Biochemist: The target is glutathione reductase from Enterobacterales: MTKHYDYIAIGGGSGGIASINRAAMYGQKCALIEAKDLGGTCVNVGCVPKKVMWHAAQIREAIHLYGPDYGFDATINNFDWDRLIASRTAYIDRIHTSYDNVLGKNKVDVIKGFARFVDAKTIEVNGETITADHILIATGGRPSHPNIPGVEFGIDSNGFFELPALPKRVAVVGAGYIAVELAGVINGLGAETHLFVRKHAPLRTFDPLIVETLVEVMNAEGPQLHTNAIPKAVVKNADGSLTLELEDGRSQTVDCLIWAIGREPATDDFNLAVTGVKTNDKGYIVVDKFQNTNVSGIYAVGDNTGAVELTPVAVAAGRRLSERLFNNKPDEHLDYSNIPTVGLQPPANWHRGFNRATGA

The starting minibinder is: MDEIIAMLRRYQDEIKAALRSDPNNENLPKDLEIVDKVFDAIREYPGSEEAELLAWILHRHLHRRSKDNLEARQLYNEFYMAMMR

How does it sit?

Structural biologist: Binder helix 2 lies against the target's D207, L209 and T213. Helix 3 runs from target Y177 past W54 to Y66, and helix 4 reaches Q58, D69 and Y70. All structures and outcomes here are a model's predictions, plausible but unmeasured.

Biochemist: I'll name changes by binder position. In helix 2, K37 forms a salt bridge with target D207 and touches L209. E52 pairs with target K51, and E78 grazes Y70. Would K37->P, E52->A and E78->P alter predicted binding?

Structural biologist: Yes, it weakens. The model cannot place this variant reliably. Removing salt bridges and putting prolines into helices could both contribute.

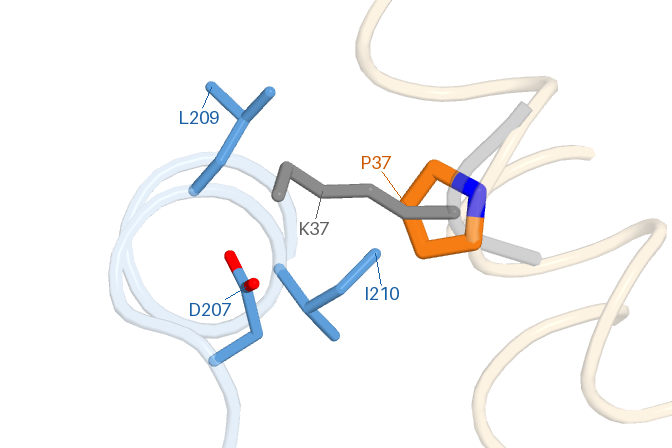
K37->P, overlaid on the earlier pose near target D207, L209 and I210, with the old side chain gray, the new orange and the target blue. Here and below, any dashes link polar atoms that lie close in one sampled model; the description keeps to bonds found in a majority of the models.

Biochemist: E49, in helix 3, pairs with target K50 and touches Y177, while E44 and A55 have no steady partner. Say whether E44->Q, E49->D and A55->L raise predicted binding.

Structural biologist: They don't; it is flat. D49 loses Y177 but keeps the K50 bridge, which may be what matters. The starting design remains the incumbent.

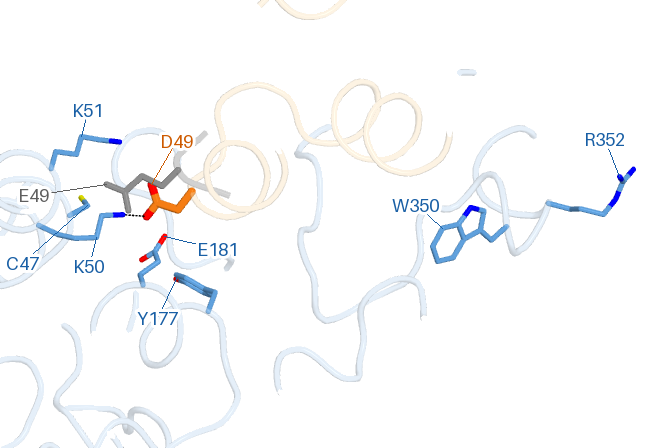
E49->D near target K50, Y177 and E181.

Biochemist: L53 rests against target Y177 and V180, loop residue Y45 brushes P340, and R85 is free. Assess whether Y45->E, L53->Y and R85->E damage predicted binding.

Structural biologist: They do; it suffers. Y53 also reaches target E181 and L203, but the binder shifts and R73 loses its bridge to D69. The ring may be too bulky, though it isn't tested alone.

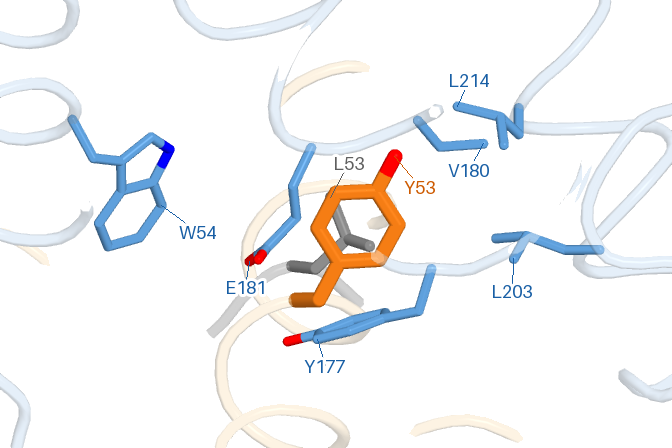
L53->Y among target Y177, V180, E181 and L203.

Biochemist: L70, in helix 4, only skims target D69. Would L70->M make a difference?

Structural biologist: No, predicted binding is essentially unchanged. The pose shifts and methionine finds no lasting partner, so this position seems peripheral.

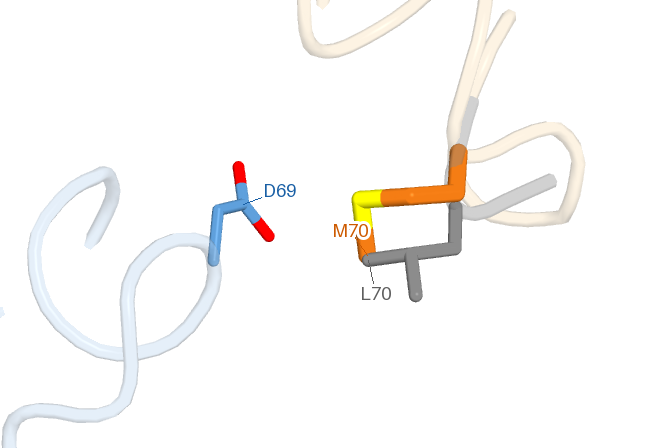
L70->M beside target D69.

Biochemist: Back to K37 and its bridge to target D207. Say whether K37->N alone raises predicted binding.

Structural biologist: It doesn't; it lowers it. No dependable placement emerges. Asparagine is short and neutral, which suggests that lysine's reach and charge help anchor helix 2.

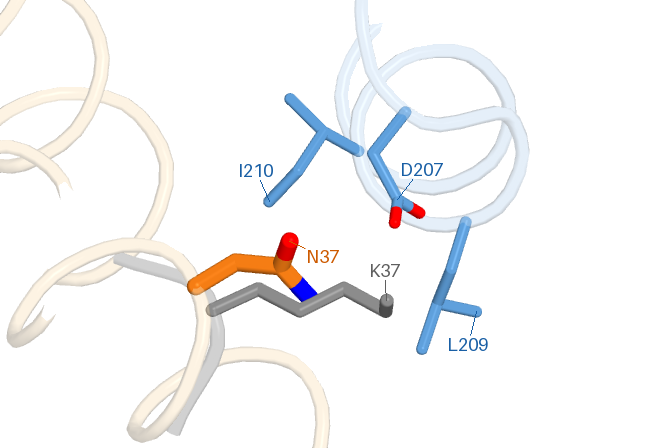
K37->N near target D207, L209 and I210.

Biochemist: I34 touches target L209 and T213, E50 grazes Y177, and H61 meets T213. Assess whether I34->V, E50->F and H61->I damage predicted binding.

Structural biologist: They do. The binder's position becomes uncertain, leaving no trustworthy contacts to show which change is responsible.

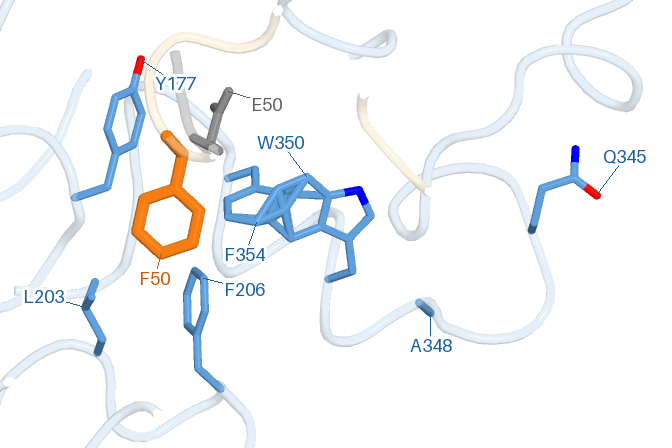
E50->F near target Y177, L203 and F206.

Biochemist: K37 and R73 bridge to target D207 and D69 respectively, and L70 skims D69. Would K37->E, L70->I and R73->V bind differently?

Structural biologist: Yes, more weakly, by prediction. E37 touches target I210 but puts negative charge beside D207, while I70 and V73 hold nothing. Repulsion and lost bridges are likely causes.

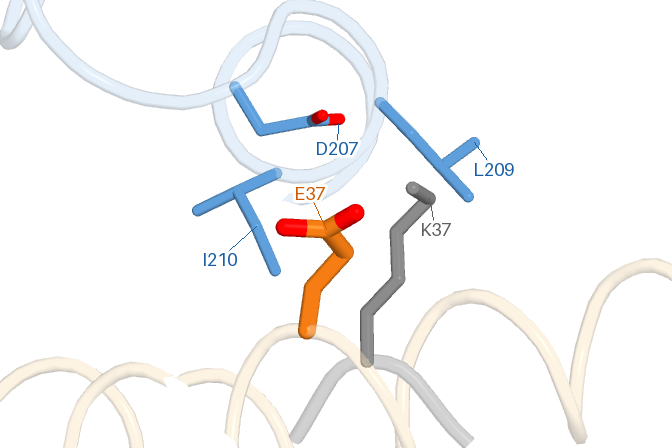
K37->E near target D207, L209 and I210.

Biochemist: Loop residue G47 brushes target G359, while A41 and A51 lack steady contacts. Say whether A41->L, G47->S and A51->G raise predicted binding.

Structural biologist: They don't; it stays level. S47 merely grazes target G343, and the others still engage nothing.

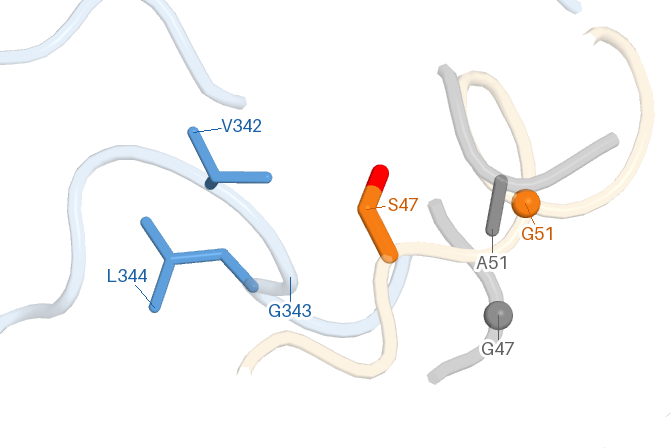
G47->S and A51->G near target V342, G343 and L344, with the old binder overlaid on the new pose.

Biochemist: Q74, in helix 4, sits at the fringe of target D69 and Y70. Assess whether Q74->L damages predicted binding.

Structural biologist: It doesn't; binding improves greatly, making this the incumbent. L74 settles against both residues, and a nonpolar side chain probably suits the tyrosine ring better than an amide. The pose also shifts: binder W56 gains target V217 and R60 gains E61 and L65, though hydrogen bonds to Y66 are lost.

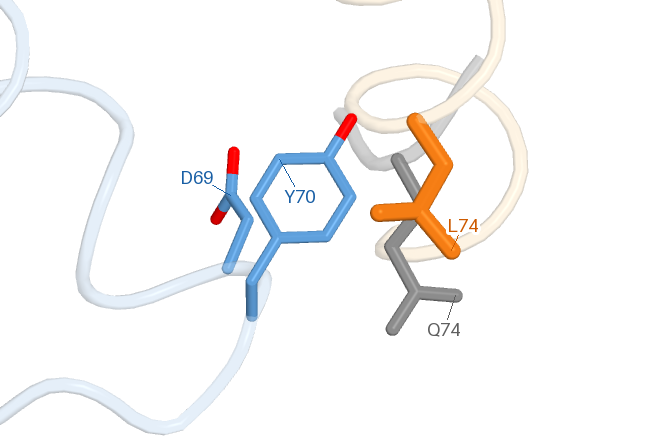
Q74->L beside target D69 and Y70.

Biochemist: S48, early in helix 3, has no steady contact. Would S48->H bind any differently from the new incumbent?

Structural biologist: Yes, the model expects weaker binding. H48 finds no partner either. The binder shifts, parting K37 from target L209 and W56 from V217, but the contacts don't reveal why.

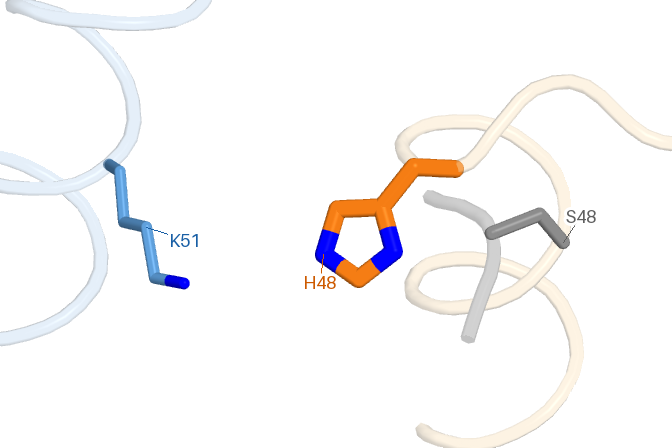
S48->H near target K51.

Biochemist: Y45 now touches target W350, and L53 touches Y177. R60 bridges to E61 and E221 while leaning on L65 and V217. Say whether Y45->L, L53->R and R60->K raise predicted binding.

Structural biologist: They don't; it falls sharply. R53 gains a bridge to target E181, and K60 keeps its bridges but loses L65. L45 holds nothing. Charge pairing apparently can't make up for lost packing, though the blame can't be divided.

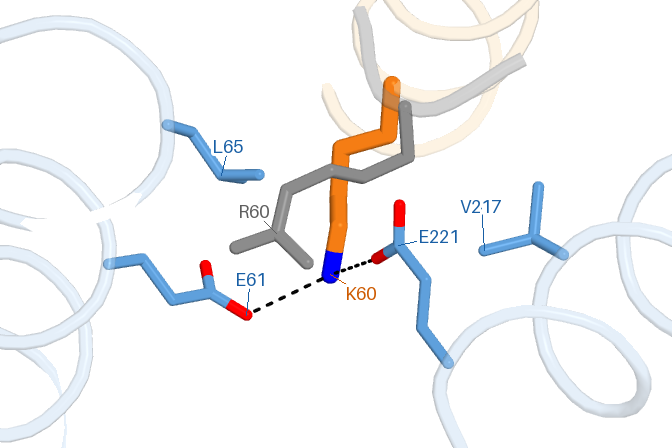
R60->K among target E61, L65, V217 and E221.

Biochemist: V38, in helix 2, touches target I210, and S48 is free. E50 touches F206 and has a backbone hydrogen bond with Y177. Assess whether V38->I, S48->H and E50->V damage predicted binding.

Structural biologist: They don't; it improves, and all three enter the incumbent. I38 stays on target I210, H48 grazes K51, and V50 nestles against Y177 and F206. Binder A41 and Y45 also reach F206. A small nonpolar residue plausibly suits those rings better than glutamate. Histidine alone was unfavorable, so the other changes probably supply the gain, but neither is isolated.

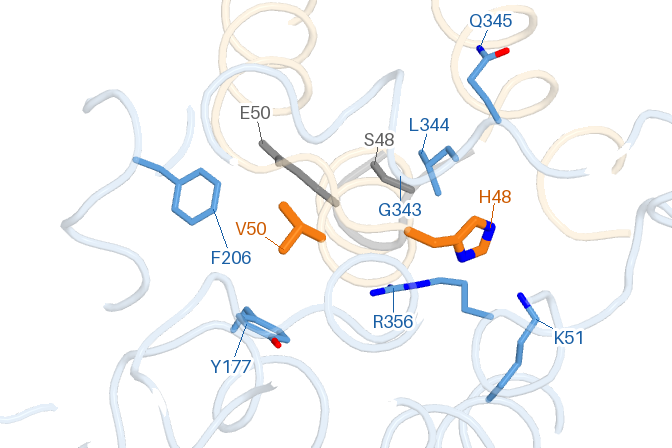
E50->V and S48->H near target K51, Y177 and F206.

Biochemist: E49 bridges to target K50 and hydrogen-bonds to C47's backbone. L53 touches Y177, V180 and E181, and I15 makes no steady contact. Would I15->V, E49->P and L53->V alter predicted binding?

Structural biologist: Yes, it becomes much weaker. P49 touches target Y177 but cannot make glutamate's polar links, and the shorter V53 loses Y177. Either could matter.

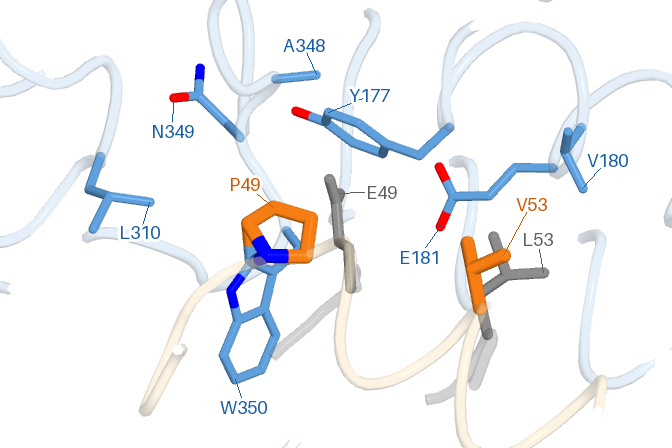
E49->P and L53->V near target Y177, V180 and E181.

Biochemist: H61 meets target T213, loop residue P46 brushes L310 and P340, and E71 is free. Say whether P46->V, H61->Y and E71->Q raise predicted binding.

Structural biologist: They don't; they lower it. Y61 adds target E216, but binder K30 loses L209 and its bridge to E212. The larger ring may displace helix 2, or losing proline may loosen the loop.

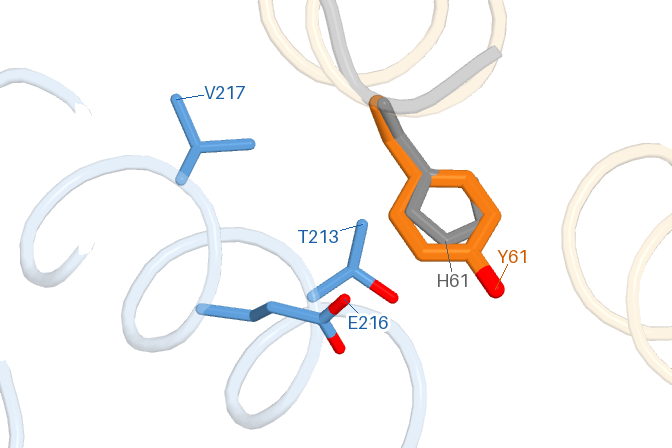
H61->Y near target T213, E216 and V217.

Biochemist: H63, in helix 3, lies against target Y66. Assess whether H63->L damages predicted binding.

Structural biologist: It doesn't; binding is stable. Leucine keeps the Y66 contact, so histidine's polarity seems dispensable. The incumbent stays.

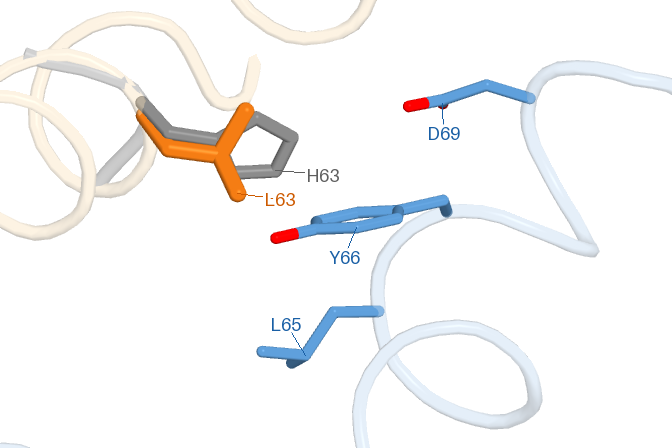
H63->L near target L65, Y66 and D69.

Biochemist: For that same histidine against target Y66, would H63->F make a difference?

Structural biologist: No, essentially none is predicted. Phenylalanine touches both L65 and Y66, but the extra contact brings no clear benefit.

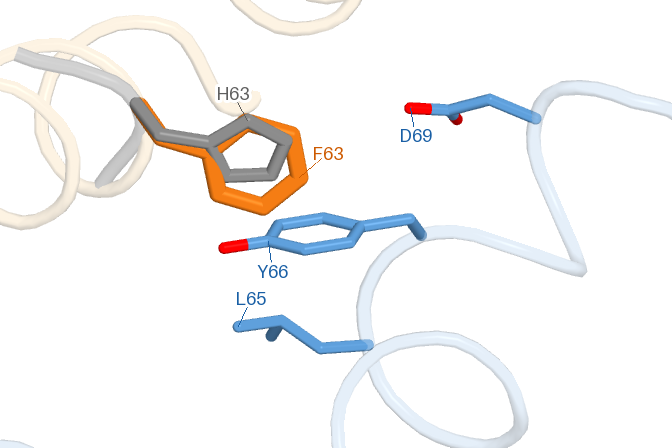
H63->F near target L65, Y66 and D69.

Biochemist: Which design comes out best, and what does this target want?

Structural biologist: The round 12 design, carrying V38->I, S48->H, E50->V and Q74->L: MDEIIAMLRRYQDEIKAALRSDPNNENLPKDLEIVDKIFDAIREYPGHEVAELLAWILHRHLHRRSKDNLEARLLYNEFYMAMMR

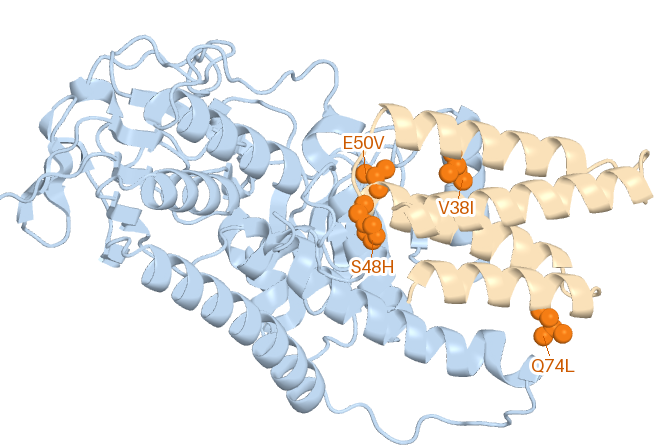
The final complex, with the target pale blue, the binder pale orange and the changed side chains as orange spheres.

Structural biologist: Its interface is modelled confidently, and its predicted binding is far better than the start's. The predictions most clearly favor leucine at binder 74, against target Y70, and lysine at 37, opposite D207. With less certainty, they favor nonpolar I38 and V50 against the target's I210, F206 and Y177, leucine at 53 over V180, and an acid at 49 facing K50. Binder K30, I34, W56 and R60 complete the contacts along the target helix running from L209 to E221.

Position 63 tolerates histidine, leucine or phenylalanine. The predictions argue against losing the positive charge at 37 and against adding H48 alone. From combined changes only, they also discourage prolines in the contacting helices and replacing L53 or H61. Extra contacts or salt bridges do not by themselves mean stronger predicted binding.